# A nanobody against a bacterial acetyltransferase

A leucine on a short loop between two helices marked the middle of this site on a bacterial acetyltransferase, with acidic side chains lining the helices on either side.

Target sequence: MGEIERQLAERVRAACVQAALDAYEDAGLSGLCAEGRWEYTIGVLRRLDLEPLLAACAPEESGPEGRRPEGG

Starting nanobody: QVQLQESGGGLVQPGGSLRLSCAASGRTISNSLASWFRQAPGKEREFVAVASSDNGFRFYADSVQGRFTVSRDDAKNTVYLQMNSLKPEDTAVYYCAIYFVGNSRDRELYWGQGTQVTVSS

Structure prediction before any mutation:
């Protein structure tokens, strides 16, 4: 199993869970009922920016390119 | 200090319209959820509508869906509630509330003082 694949999967799950928890709480504090909190949370998840997650899972890269230039 | 000032309330006949304004000062309302609540005599404060700062998210209580429209003008640091087809059941004090989204150390909900809306024949 690929180490990079495993790291990315873990980071995506963590980011989604954290974004959902934050959005659900923010909506609740703003007065939304459960239906509204759900709609807001799903909207946040659909717009979640994945680029920072992809960049963070390139540990063998030493520049901003995000490539795997190393032989191996 | 963040301060919210509502205006635009008053006495109106059933079927009439009013537009409420909520002017914020002390902080820009970008990156926020702006809500309207109302409280009728003898009842608990209830949610009316919310608008997010961007991406167009809007959500309304069932009782006002199709009659009220929430909007915001972030350049003027102001939130609005357009109320059409008003009914006696809409009589209440209306409150503006703003929740700032982000890495705040405190989760803060700021409230205005309220503006009275009375719908009566």
């Amino acid at each position: 199993m690929g180490e990079i694949e495993r790291q990315l999967a873990e980071r995506v799950r963590a980011a989604c869970v954290q974004a959902a928890l934050d959005a659900y709480e923010d909506a609740g504090l703003s007065g939304l009922c459960a239906e509204g909190r759900w709609e807001y949370t799903i909207g946040v998840l659909r717009r979640l920016d994945l680029e920072p997650l992809l960049a963070a899972c390139a540990p063998e890269e030493s520049g901003p390119e995000g490539r795997r230039p190393e032989g191996g | 200090q963040v301060q919210l000032q509502e205006s635009g309330g008053g006495l109106v006949q059933p079927g009439g319209s009013l537009r409420l304004s909520c002017a914020a000062s002390g902080r820009t309302i970008s990156n926020s959820l702006a809500s309207w609540f109302r409280q009728a005599p003898g009842k608990e404060r209830e949610f009316v509508a919310v608008a997010s700062s961007d991406n167009g998210f809007r959500f309304y209580a069932d009782s006002v869906q199709g009659r009220f429209t929430v909007s915001r003008d972030d350049a003027k640091n102001t939130v609005y509630l357009q109320m059409n087809s008003l009914k006696p059941e809409d009589t209440a004090v209306y409150y503006c509330a703003i929740y700032f989204v982000g890495n705040s150390r405190d989760r803060e909900l700021y409230w205005g003082q309220g503006t009275q809306v009375t719908v009566s024949s």

The structures and outcomes described here are a model's predictions, plausible but unverified by experiment. Numbering runs sequentially along each chain, without an antibody scheme, and every replacement was made in the binder.

That leucine, target L32, was surrounded by binder F47, V50, F57 and F59. Binder F37 lay against target S30 and G31, while CDR3 faced the helix carrying target D22, E25 and D26. The starting nanobody served as the first lead.

## The central loop and its flanking helices

The first step was F59Q+Y99F. In CDR2, F59 had rested on target L32, C33, E35, G36 and E39; in CDR3, Y99 had touched target L29 and hydrogen-bonded to target D26. The variant was predicted to be a far weaker binder than the current lead. It had no reliable pose, and the loss of either the ring at 59 or the hydroxyl at 99 could have contributed.

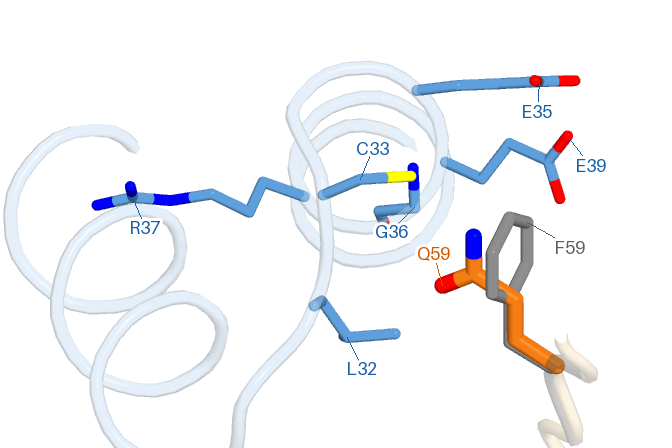
F59Q laid onto the earlier pose near target L32, C33 and E39, with the old side chain gray, the new one orange and target residues blue. In every panel, a dashed line is a polar contact in that particular model; the text goes by what most predictions agree on, which may be fewer bonds.

Next, F59W alone enlarged the ring on that same patch. The modelled grip on the target tightened, and the variant became the current lead. W59 kept much the same neighbors, though not target C33. Its broader face probably covered target L32 and the helix around G36 better, since glycine leaves room for a flat ring.

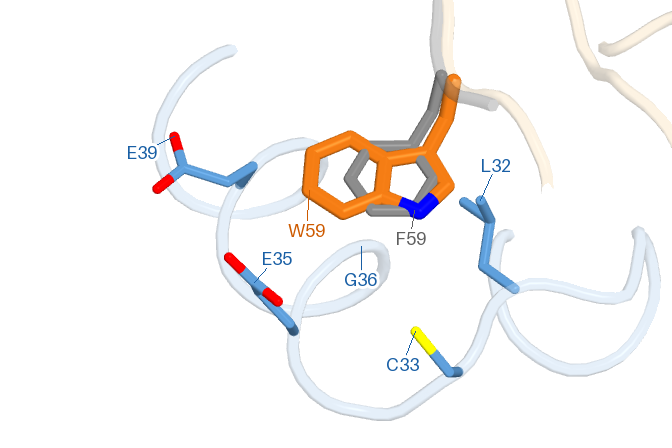
F59W beside target L32, E35, G36 and E39.

R107I removed a CDR3 arginine that, in the current lead, formed a salt bridge with target D26. Of the two designs, the current lead was the better predicted binder. I107 made no lasting contact, as might be expected of a short, uncharged side chain facing acids.

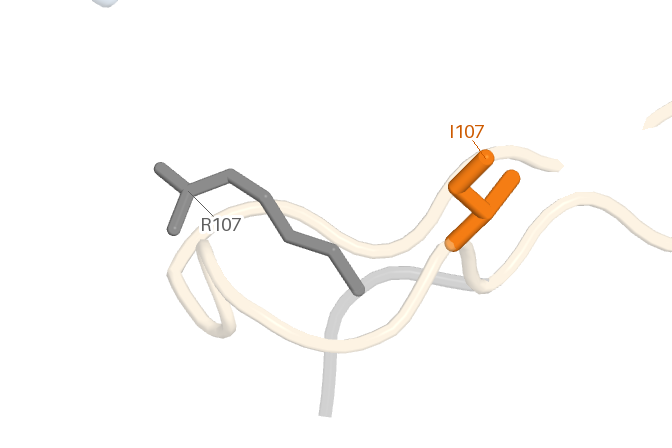
R107I, with the old binder laid onto the new pose and no target residue near enough to draw.

N55S+L109P changed two peripheral residues: N55 had leaned on target R47, and L109 had grazed target L29. With this pair, the binder was predicted to hold the target more firmly, and both were carried forward. S55 and P109 kept those contacts, while binder R107 lost its bridge to target D26. Proline may have stiffened CDR3, but the contacts did not explain the gain.

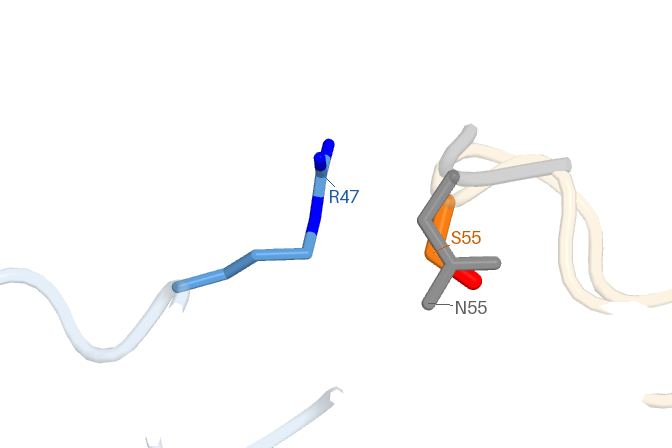
N55S beside target R47.

V50Y+F57Y+Y99R followed. V50 had touched target L32, F57 had spanned target L32, E39 and Y40, and Y99 still met target D26 and L29. For predicted binding, the combination was strongly detrimental. No credible pose emerged. Extra bulk and hydroxyls may have crowded the target leucine, though this step could not separate the replacements.

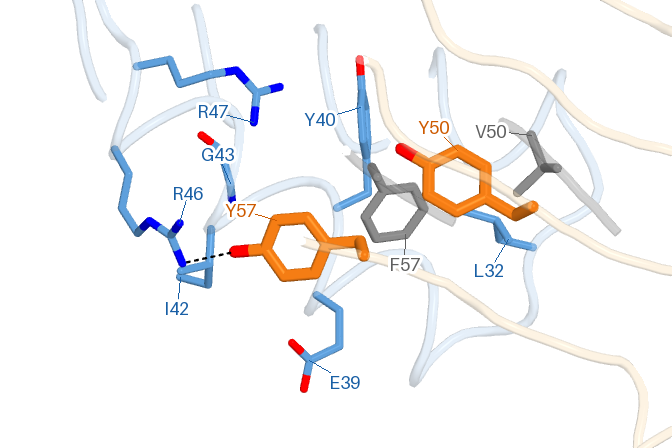
V50Y and F57Y near target L32, E39 and Y40.

## The D26 face and the CDR2 contacts

L33V shortened a CDR1 residue that lay across target D26, S30 and Y40. This variant was a much weaker predicted binder than the current lead. V33 still met target S30 and Y40 but no longer reached D26, suggesting that leucine's length helped fill the space between the helices.

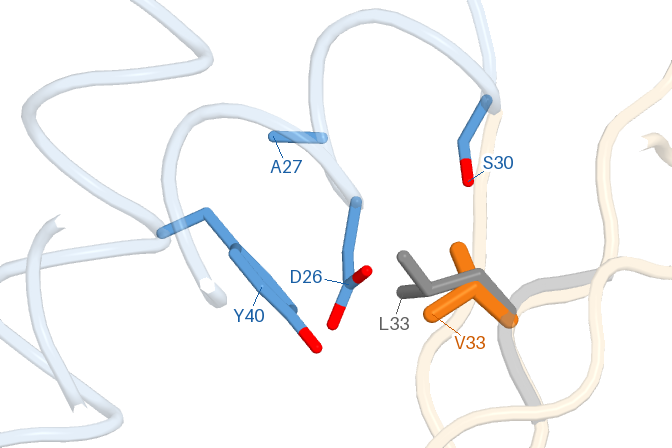
L33V among target D26, A27, S30 and Y40.

S55N+W59F+Y99H altered the serine by target R47, the tryptophan over target L32 and the tyrosine bonded to target D26. The computed grip loosened sharply. H99 preserved the hydrogen bond, N55 still touched target R47, and F59 regained target C33. A similar set of contacts thus concealed a large loss, perhaps partly from the smaller ring at 59.

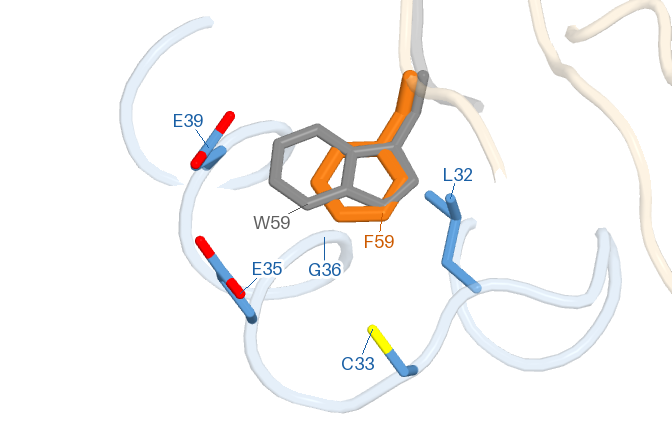
W59F beside target L32, C33, G36 and E39.

Y99R was then tested alone, on the tyrosine touching target D26 and L29. Neither it nor the current lead was clearly the better binder in the model, so the lead stayed. R99 kept both neighbors and traded the hydrogen bond for a salt bridge, while binder W59 picked up target C33. This tolerance pointed to V50Y, F57Y or both as the trouble in the earlier combination.

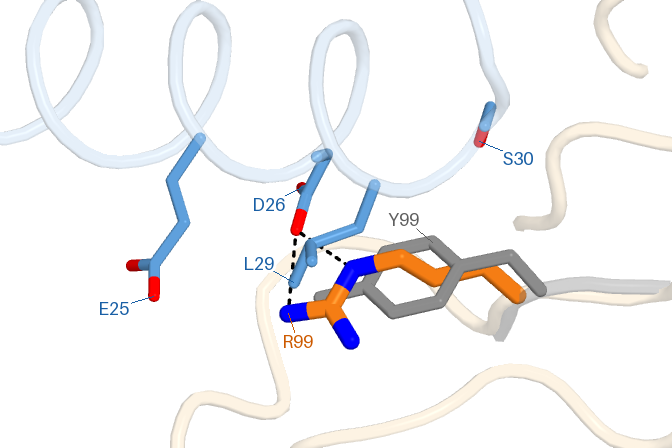
Y99R near target E25, D26, L29 and S30.

S55R+P109L replaced the serine against target R47 and the proline brushing target L29. With these, the binder was expected to hold the target less firmly, and the lead was unchanged. R55 had no stable contact, L109 only skimmed target L29, and binder R107 recovered its bridge to target D26. Repulsion between binder R55 and target R47 was a plausible cause, as was losing the proline.

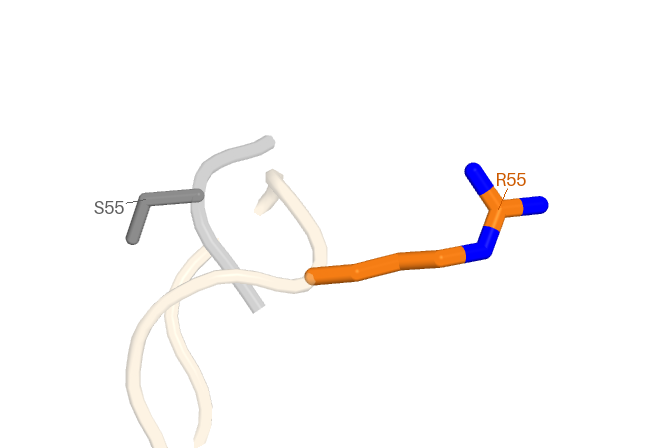
S55R, with the old binder laid onto the new pose and no target residue within drawing range.

L33W put a large ring where leucine had touched target D26, S30 and Y40. The replacement was detrimental to predicted binding. W33 added target A27 and L32 to those neighbors, but binder F37 lost target S30 and G31. The ring apparently gained its contacts by pushing the framework away from the target loop.

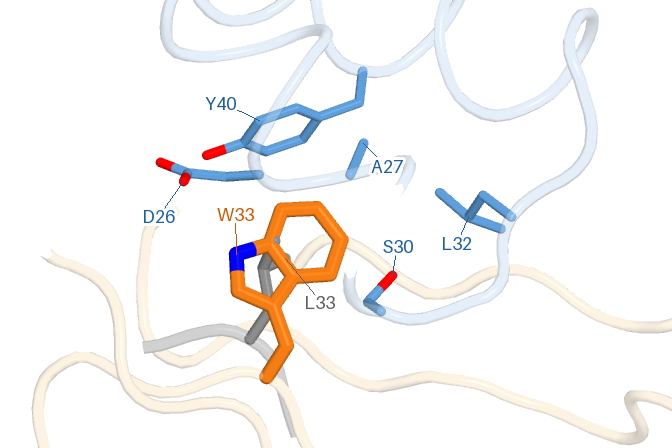
L33W among target D26, A27, S30, L32 and Y40.

## From the R47 edge to the center

In S55W+R105H+R107Y, the old S55 had touched target R47, R105 had formed salt bridges with target D22 and D26, and R107 had only grazed target L29. The variant was about the same as the current lead in predicted binding and was not kept. W55 spread over target Y40, G43 and R47, H105 lost steady contact, and Y107 remained marginal. New packing may have offset the lost bridges, or neither may have mattered much.

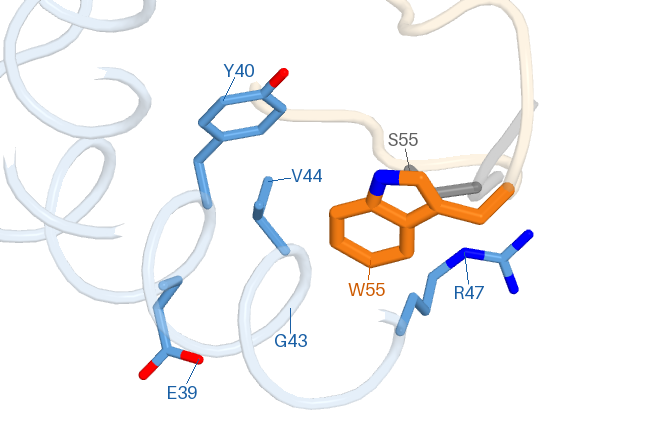
S55W beside target Y40, G43 and R47.

L33Y+D54N+V101F involved all three CDRs. L33 had contacted target D26, S30 and Y40, D54 had just brushed target R47, and V101 had rested on target D26. The predicted grip loosened greatly, and the model settled on no dependable pose. Two added rings near target D26 may have been too bulky, consistent with L33W, but no single cause was isolated.

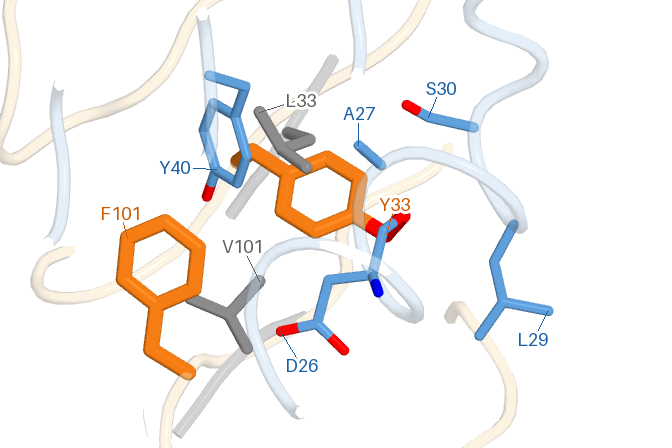
L33Y and V101F near target D26, S30 and Y40.

S55N+W59F restored the starting residues against target R47 and over target L32, this time leaving Y99 alone. Of the two designs, the current lead was by far the better predicted binder. N55 kept target R47, but F59 lacked the contact with target E39, and binder F37 lost target S30. The earlier loss therefore did not require Y99H. Together with the gain from F59W alone, this supported tryptophan at 59, although serine at 55 may also have helped.

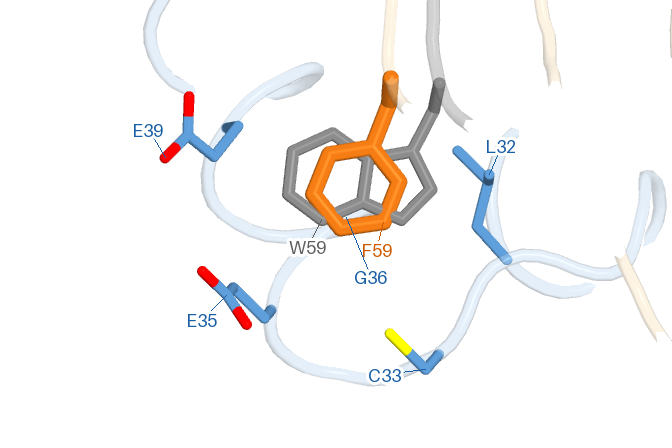
W59F with target L32, C33, E35, G36 and E39.

S35K+F57L replaced a serine hydrogen-bonded to the backbone of target S30 and the ring lying on target L32, E39 and Y40. With both, the binder was predicted to hold the target far less firmly. No trustworthy pose was found. Lysine may have been too long for so close an approach, and leucine may have covered less than the ring.

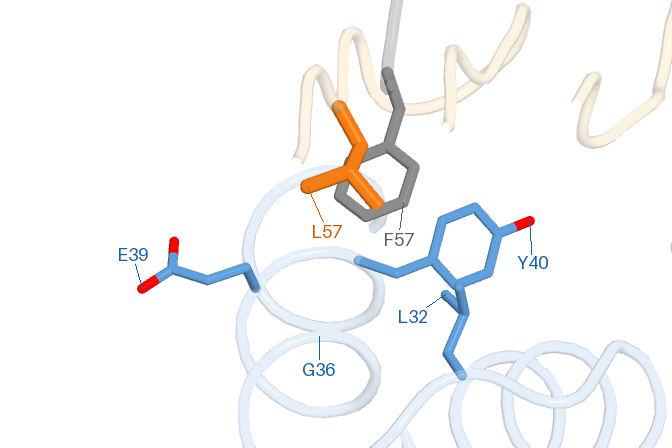
F57L near target L32, G36, E39 and Y40.

## CDR3 along the acidic helix

In S52A+Y99V+N103L, neither S52 nor N103 had made steady contact, whereas Y99 had touched target L29 and hydrogen-bonded to target D26. The combination was beneficial to predicted binding and became the current lead. V99 gave up the hydrogen bond but packed against target D26, L29 and S30; A52 grazed target Y40, and L103 stayed clear. Binder W59 also gained target C33, and binder R105 nestled against target D26. A compact residue at 99 may have allowed closer seating, but the credit belonged to the set.

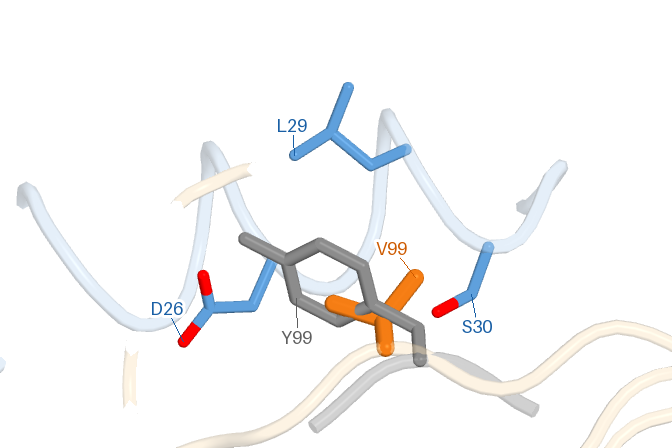
Y99V beside target D26, L29 and S30.

F100S removed a ring that had scarcely touched target D26. The variant was predicted to be a weaker binder than the current lead and was dropped. S100 was just as peripheral, but its neighbors shifted. Binder V101 left target D26, the backbone of binder G102 hydrogen-bonded to that aspartate, and binder R107 replaced R105 in bridging to target D22. The ring had probably helped shape CDR3.

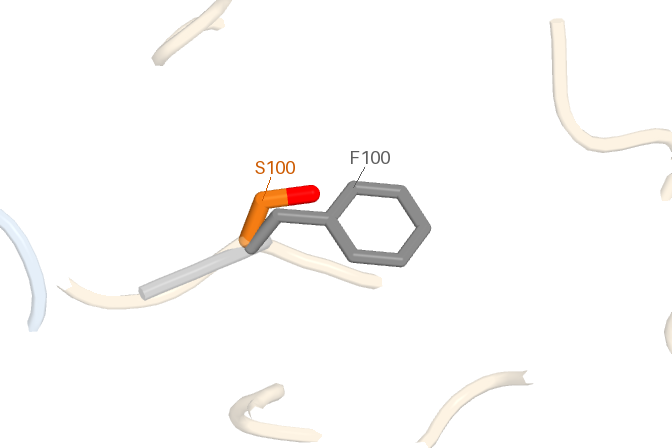
F100S, with no target residue close enough to be drawn.

## The whole interface

The best design carried S52A+N55S+F59W+Y99V+N103L+L109P. It was predicted to bind far better than the starting nanobody, with a confidently modelled interface.

Final sequence: QVQLQESGGGLVQPGGSLRLSCAASGRTISNSLASWFRQAPGKEREFVAVAASDSGFRWYADSVQGRFTVSRDDAKNTVYLQMNSLKPEDTAVYYCAIVFVGLSRDREPYWGQGTQVTVSS

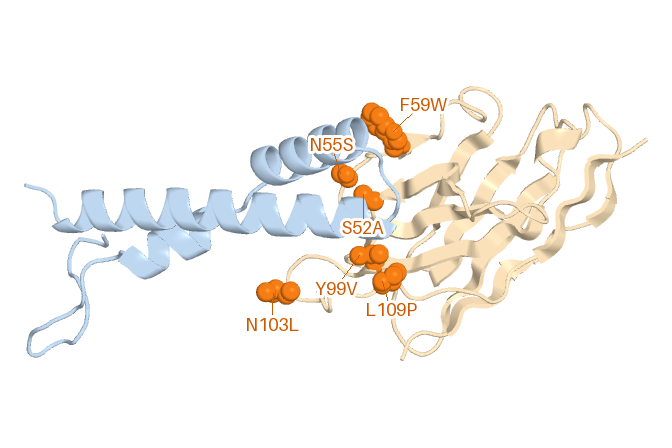
The final complex, with the target pale blue, the binder pale orange and the side chains that differ from the start as orange spheres.

The predictions favored a hydrophobic enclosure for target L32, built from binder F47, V50, F57 and a broad tryptophan at 59. Beside it, they favored a medium-sized leucine at binder 33, with binder F37 against the loop and a small S35 bonding to the target backbone. The support for keeping S35, V50 and F57 came only from combined replacements, and F37 and F47 were never varied.

Along the acidic helix, the best design used compact valines at binder 99 and 101, with F100 apparently supporting CDR3. Binder R105 bridged to target D22, E25 and D26, and binder R107 to target E25. These pairings shifted between designs, and an added salt bridge did not guarantee a predicted gain.

The predictions argued against shrinking or enlarging binder L33, shrinking W59 or replacing F100 with serine. More tentatively, they argued against crowding target L32 or S30 and against placing a positive charge opposite target R47.